# Side-chain swaps in a minibinder against a terminase small subunit

The starting design was a 73-residue helical minibinder, modelled against the terminase small subunit from Haemophilus parahaemolyticus.

Target sequence: MSEQGIRAQFAKAYAQKGIAKLALVEALGKERADKMNPHTLRARASELLNDYLTVVLIEQEKKAMRERGQPLPKYRRRTYRADLMAEKSQ

Starting design: SEEERRRAVARANRIHREIMRIRRAGVTTRAATERVVSLYTQLMEIAQAGGLPDVARAFARWRQGVIEAARAQ

The binder sat on the target mainly through its first and third helices. Its Val9, Ala12, Ile46 and Phe59 gathered around the target's Tyr52, while its Asn13 and His16 hydrogen-bonded to the backbone of the target's Tyr52 and Asn50, respectively. Farther along, the binder's Val27, Val66 and Ala69 rested on the target's Tyr80. Salt bridges joined the binder's Arg23, Arg61 and Glu68 to the target's Asp83, Glu59 and Arg77, in that order.

All structures and effects on binding described here came from computation, not experiment. Each round made one swap in the best design so far.

## Round 1: F59R

F59R against the starting design gave a large advantage in predicted binding to the starting design. The binder's Phe59, on helix 3, had packed against the target's Tyr52 and Val55. With arginine there, the model found no reliable placement for the binder. A flexible, charged side chain was probably a poor substitute for a ring in this nonpolar spot.

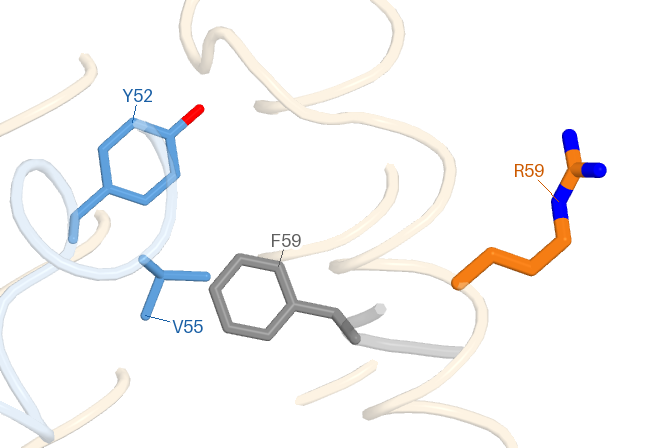
F59R laid onto the earlier pose near the target's Tyr52 and Val55, with the old side chain gray, the new one orange and target residues blue. Dashes in these pictures mark polar contacts in a single prediction; a bond that most other predictions lack is treated as absent in the text.

## Round 2: F59D

In this model, F59D appeared to leave the binder far worse at binding the target, again with no trustworthy pose. Aspartate is too short to replace the ring's contact with the target's Tyr52 and Val55, and its charge is costly to bury. Neither sign of charge suited the position.

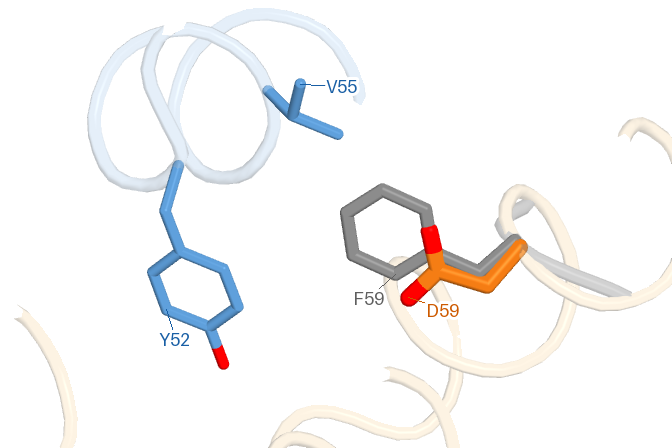
F59D laid onto the earlier pose, with the target's Tyr52 and Val55.

## Round 3: A47I

Predicted binding strength for the A47I variant seemed much lower than for the starting design. The binder's Ala47, on helix 2, had only grazed the target's Tyr52, and the isoleucine variant could not be placed with confidence. A light contact need not mean spare room: the branched side chain may have crowded the tyrosine or the binder's own helices.

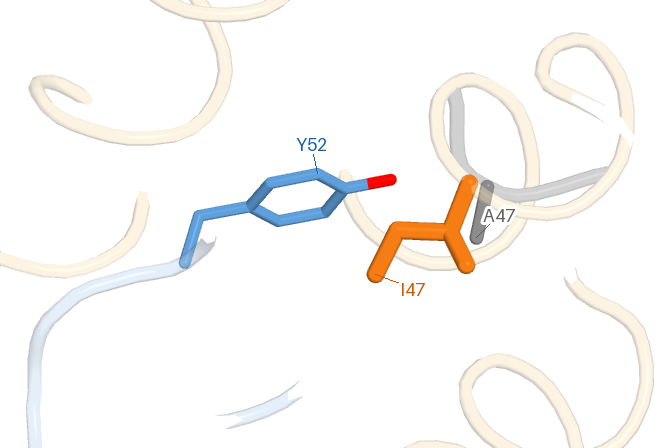
A47I laid onto the earlier pose beside the target's Tyr52.

## Round 4: V55K

After V55K, computed binding was far worse than that of the starting design. The binder's Val55, on helix 3, had rested against the target's Val56 and Glu59. Lysine might have been expected to pair with that glutamate, but no dependable complex emerged. Compact, nonpolar packing probably mattered more than a possible salt bridge.

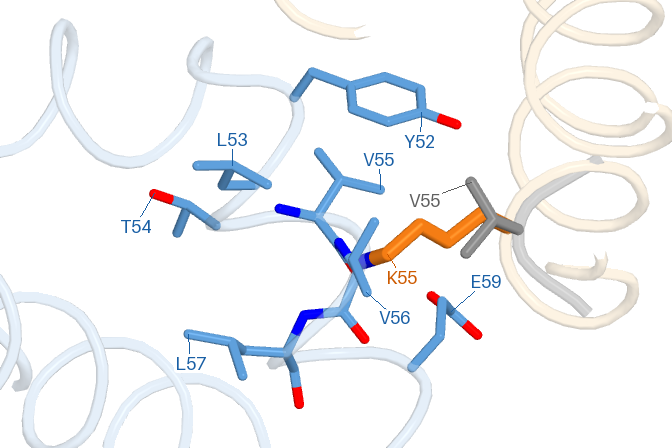
V55K laid onto the earlier pose, with target residues including Tyr52, Val56 and Glu59.

## Round 5: F59W

F59W lost to the starting design by a wide margin in predicted binding. Tryptophan kept the aromatic character of the binder's Phe59, yet the pose became uncertain. Together with the charged variants, this suggested that the space by the target's Tyr52 and Val55 selected for size and shape as well as nonpolar chemistry.

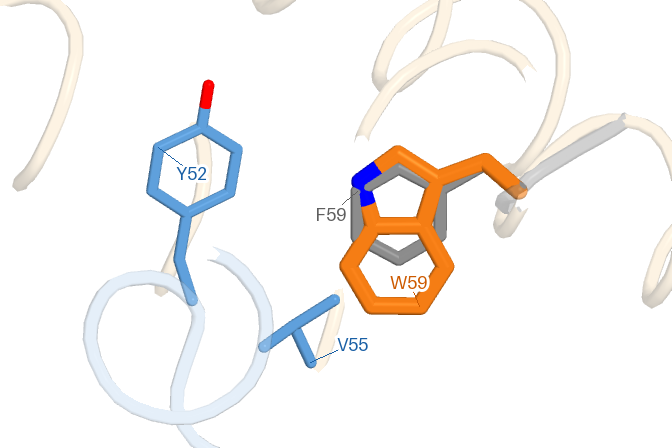
F59W laid onto the earlier pose, with the target's Tyr52 and Val55.

## Round 6: A47R

A47R appeared to make the modelled binder much worse at binding the target. The faint contact between the binder's Ala47 and the target's Tyr52 gave way to an unresolved pose. Isoleucine and arginine differ greatly in chemistry but are both larger than alanine, so lack of room was the simplest inference.

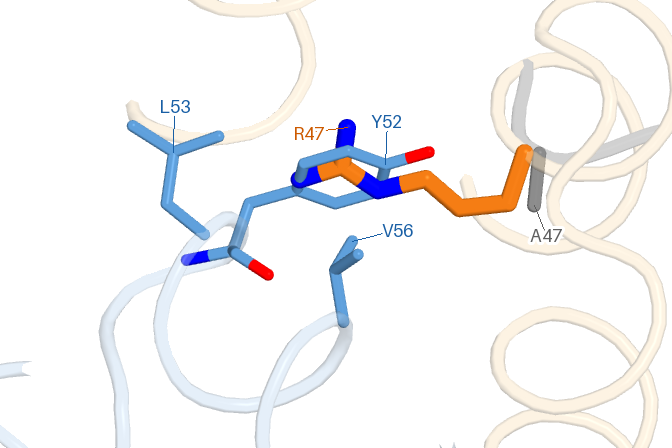
A47R laid onto the earlier pose, with the target's Tyr52, Leu53 and Val56.

## Round 7: Y40F

Binding strength for the Y40F variant was predicted to be about level with the starting design. The binder's Tyr40, on helix 2, had made no consistent contact with the target. Phenylalanine, which lacks the hydroxyl, packed on the target's Met85, but in a different pose. The new contact brought no net gain, and the starting design was kept.

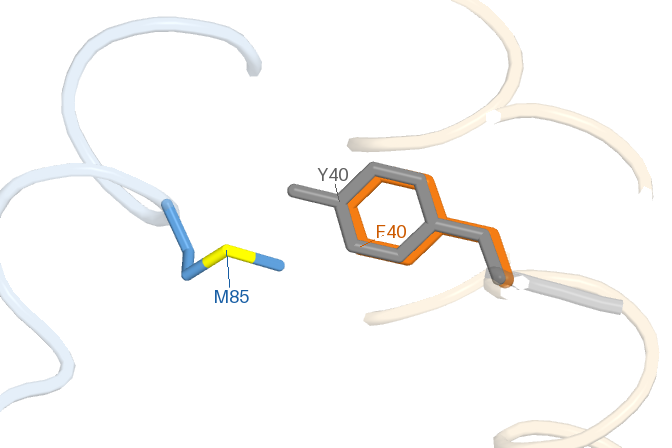
Y40F near the target's Met85, with the old binder laid onto the new pose.

## Round 8: A12M

Modelled binding after A12M was far poorer than that of the starting design. The binder's Ala12, on helix 1, had packed directly on the target's Tyr52, whereas methionine left no convincing pose. The small methyl group probably let the helix approach the ring more closely than a long side chain could.

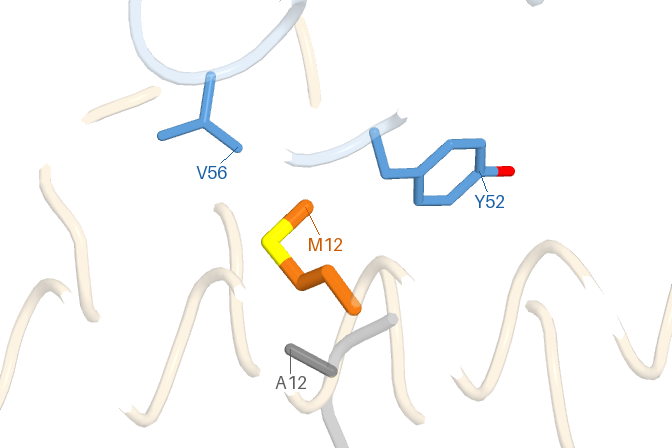
A12M with the target's Tyr52 and Val56.

## Round 9: I22Y

I22Y against the starting design gave the advantage in predicted binding to the variant. Neither isoleucine nor tyrosine at this helix 1 position touched the target consistently. New packing appeared elsewhere: the binder's His16 on the target's Tyr52, its Met20 on the target's Ser46, and its Trp62 on the target's Val55.

The tyrosine may have acted indirectly, by adjusting how the binder's helices sat, although its own contacts did not explain the gain. I22Y was carried forward.

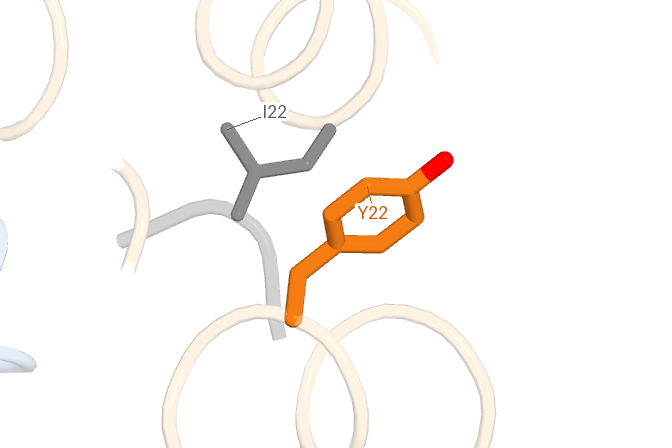
I22Y, with no target residue close enough to be drawn.

## Round 10: V27T

In this model, V27T appeared to leave the binder no better or worse at binding the target. Val27, in a binder loop, had packed on the target's Tyr80, which the similarly shaped but more polar threonine only brushed. Meanwhile, the binder's Tyr22 came to rest on that ring, and its Arg23 packed and formed a salt bridge with the target's Asp83. These changes may have cancelled out, and the swap was not kept.

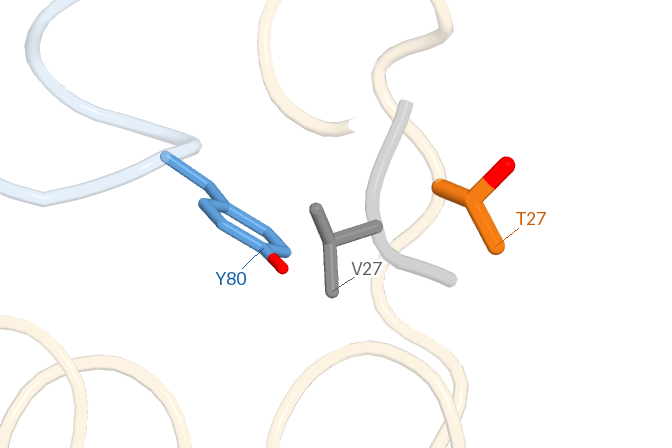
V27T beside the target's Tyr80.

## Round 11: E68D

Computed binding strength for the E68D variant seemed level with the best design so far. The binder's Glu68, on helix 3, had formed a salt bridge with the target's Arg77, and aspartate preserved it. The long, flexible arginine could presumably accommodate a shorter partner. Glutamate stayed.

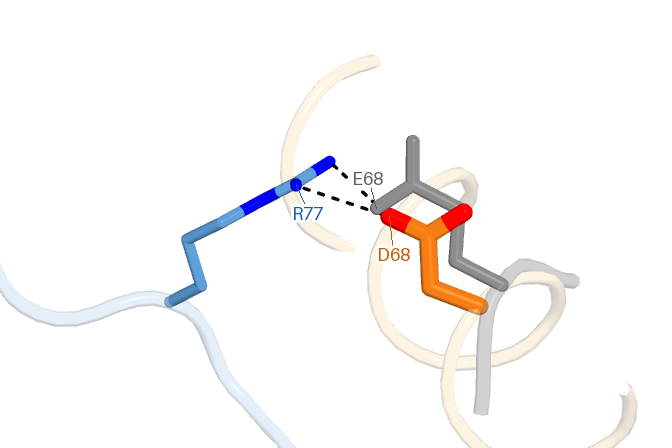
E68D with the target's Arg77.

## Round 12: R23Y

Predicted binding after R23Y was worse than that of the best design so far. In that design, the binder's Arg23, on helix 1, only skimmed the target's Arg78, Thr79 and Met85. Tyrosine found no lasting contact, and the pose shifted. The binder's Trp62 lost its packing on the target's Val55 and Arg78, and its Glu68 lost the salt bridge to the target's Arg77. The cost seemed to lie in these more distant losses.

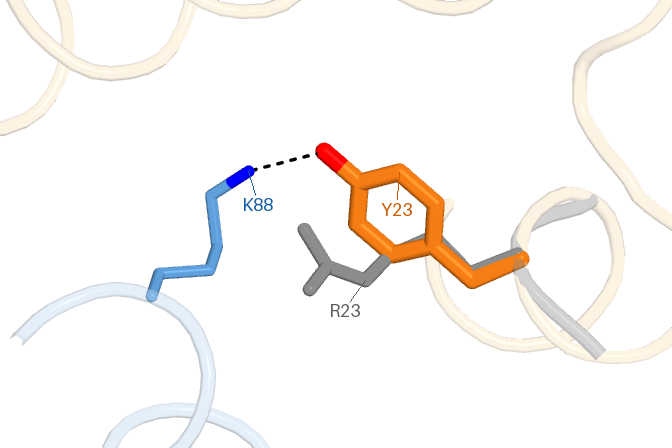
R23Y near the target's Lys88, with the old binder laid onto the new pose.

## Round 13: A58S

Between A58S and the best design so far, predicted binding favored the existing design. The binder's Ala58, on helix 3, had packed on the target's Glu59, a contact serine did not maintain. As the pose moved, the binder's Val9 left the target's Tyr52 and its Met20 left the target's Ser46. The binder's Arg61 also drew away from the like-charged target Lys62, but that did not compensate. Serine's polarity and weaker helix preference may have unsettled a close fit.

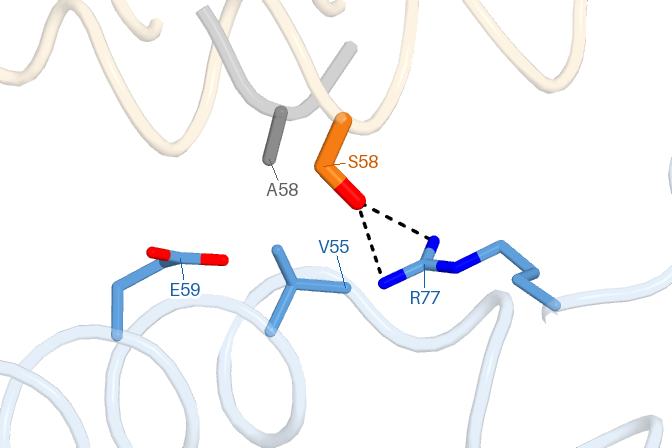
A58S with the target's Val55, Glu59 and Arg77.

## Round 14: N13V

The model suggested that N13V left the binder far worse at binding the target. The binder's Asn13, on helix 1, had hydrogen-bonded to the backbone of the target's Tyr52. Valine's side chain cannot make that bond, and the variant had no well-defined pose. The directional bond had probably helped to hold the helix in place.

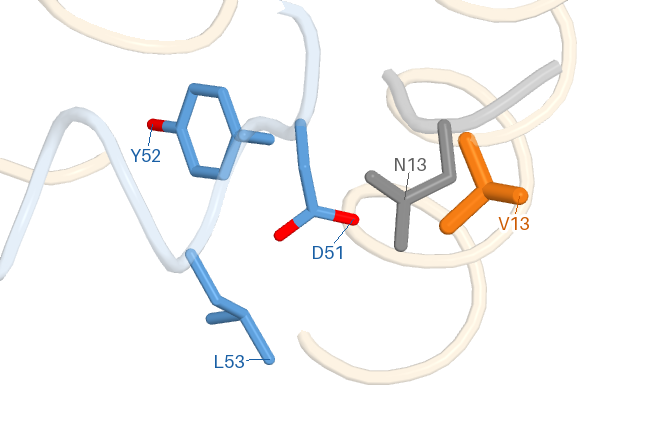
N13V laid onto the earlier pose, with the target's Asp51, Tyr52 and Leu53.

## Round 15: H16L

Predicted binding strength for the H16L variant was higher than for the best design so far. The binder's His16, on helix 1, had packed on the target's Asn50, Asp51 and Tyr52 and hydrogen-bonded to the backbone of that asparagine. Leucine packed on the same residues, with a hydrogen bond to the target's Asn50 now coming from the binder's backbone.

The pose shifted, bringing the binder's Leu52 onto the target's Val56 and the binder's Val55 onto the target's Tyr52. The binder's Met20, Arg24 and Ile46 lost their respective contacts with the target's Ser46, Glu47 and Tyr52. Leucine probably offered a better nonpolar fit, and H16L was carried forward alongside I22Y.

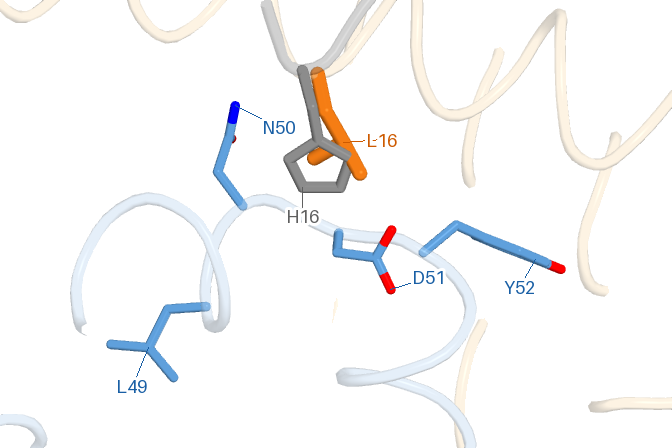
H16L with the target's Leu49, Asn50, Asp51 and Tyr52.

## Round 16: R23L

Modelled binding after R23L was on par with that of the best design so far. By then, the binder's Arg23 packed on the target's Tyr80 and formed a salt bridge with its Asp83, but also lay near its positively charged Arg77. Leucine packed on the target's Thr79 instead, in a shifted pose. Giving up both an attraction and a repulsion may have balanced out. Unlike tyrosine in the earlier design, leucine was tolerated, but it was not adopted.

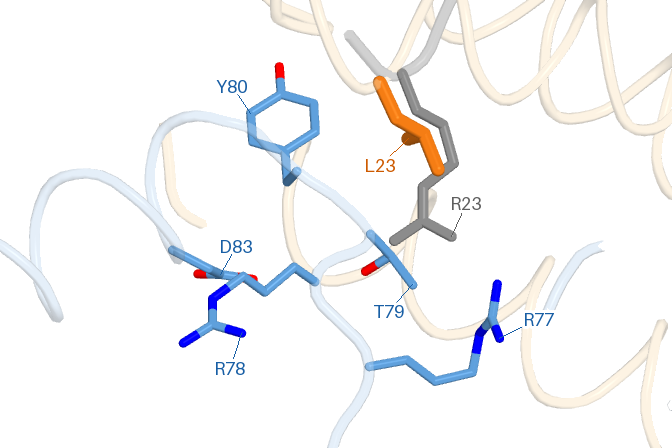
R23L with the target's Arg77, Arg78, Thr79, Tyr80 and Asp83.

## Round 17: V55D

V55D against the best design so far gave a large computed advantage in binding to the existing design. The binder's Val55 had been nestled against the target's Tyr52, Val56 and Glu59, and aspartate left the placement uncertain. Repulsion from the glutamate may have contributed, but lysine had also fared badly, so the likelier common cause was a charge in place of nonpolar packing.

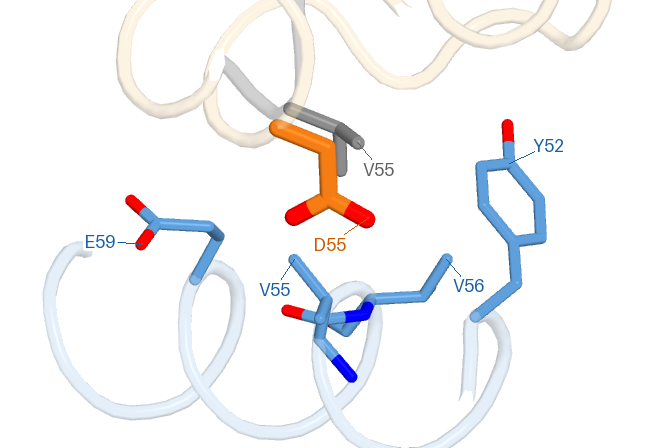
V55D laid onto the earlier pose, with the target's Tyr52, Val55, Val56 and Glu59.

## Round 18: L16V

In this model, L16V appeared to leave the binder much worse at binding the target. Valine still packed on the target's Asn50, but lost leucine's backbone hydrogen bond to it and the packing on the target's Asp51 and Tyr52. In the shifted pose, the binder's Arg23 hydrogen-bonded to the target's Asn50, while its Trp62 and Ala69 met the target's Leu49 and Arg81, respectively. These gains did not rescue it. Histidine and leucine both reach farther than valine, suggesting that length mattered here.

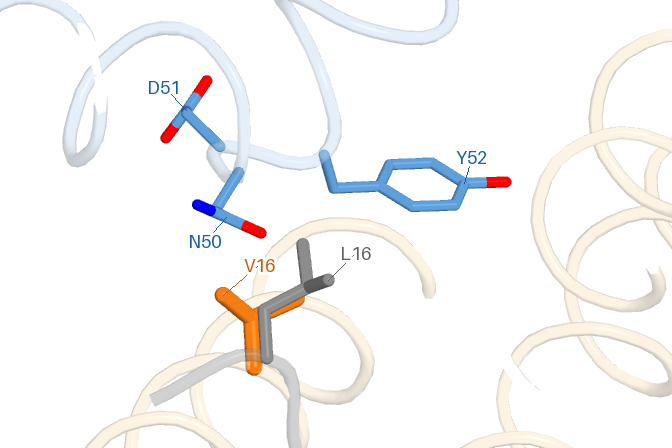
L16V with the target's Asn50, Asp51 and Tyr52.

## Round 19: W62R

Binding strength for the W62R variant was predicted to exceed that of the best design so far. The binder's Trp62, on helix 3, had made only glancing contact with the target's Val55. Arginine hydrogen-bonded to the target's Asn50 and to the backbone of its Leu49, and packed on its Arg77.

The pose shifted, and the binder's Leu52 left the target's Val56. The new hydrogen bonds apparently outweighed both that loss and the positive charge nearby. W62R was kept.

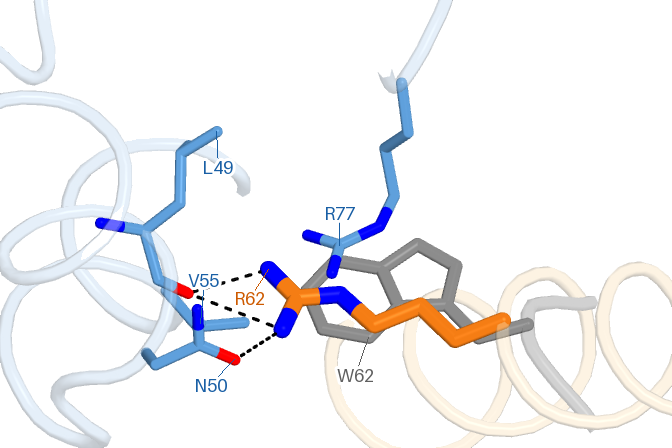
W62R with the target's Leu49, Asn50, Val55 and Arg77.

## The final design

The best design overall combined H16L, I22Y and W62R. Its interface was modelled with confidence, and its predicted binding was far better than that of the starting design.

Final sequence: SEEERRRAVARANRILREIMRYRRAGVTTRAATERVVSLYTQLMEIAQAGGLPDVARAFARRRQGVIEAARAQ

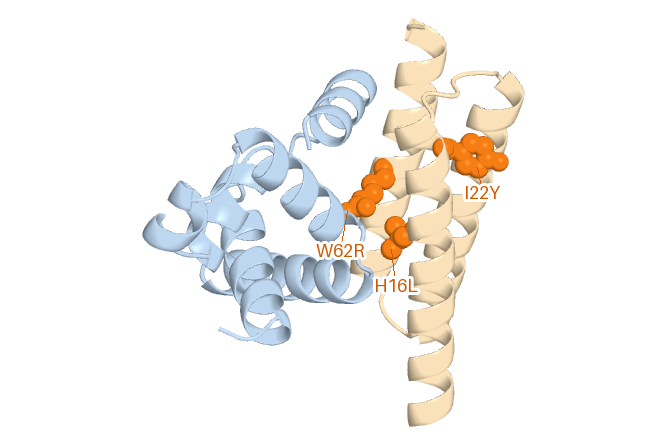
The final complex, with the target pale blue, the binder pale orange and the side chains that differ from the start as orange spheres.

## What this target wants from a binder

The predictions favored a close, mostly nonpolar fit around the target's Tyr52, Val55 and Val56. On the binder, that meant phenylalanine at position 59, valine at 55 and leucine at 16, supported by Val9. They favored alanine at binder positions 12 and 47, where space seemed tight, and at 58, against the target's Glu59.

Polar side chains were favored where they made specific hydrogen bonds: the binder's Asn13 to the backbone of the target's Tyr52, and its Arg62 to the target's Leu49 and Asn50. Tyrosine was preferred at binder position 22, for reasons that remained unclear. Toward the target's Arg77 and Tyr80, the model was more forgiving, accepting threonine at binder position 27, aspartate at 68 and leucine at 23.

The predictions argued against charge at binder positions 55 and 59, extra bulk at 12, 47 and 59, valine at 13 or 16, serine at 58 and tyrosine at 23.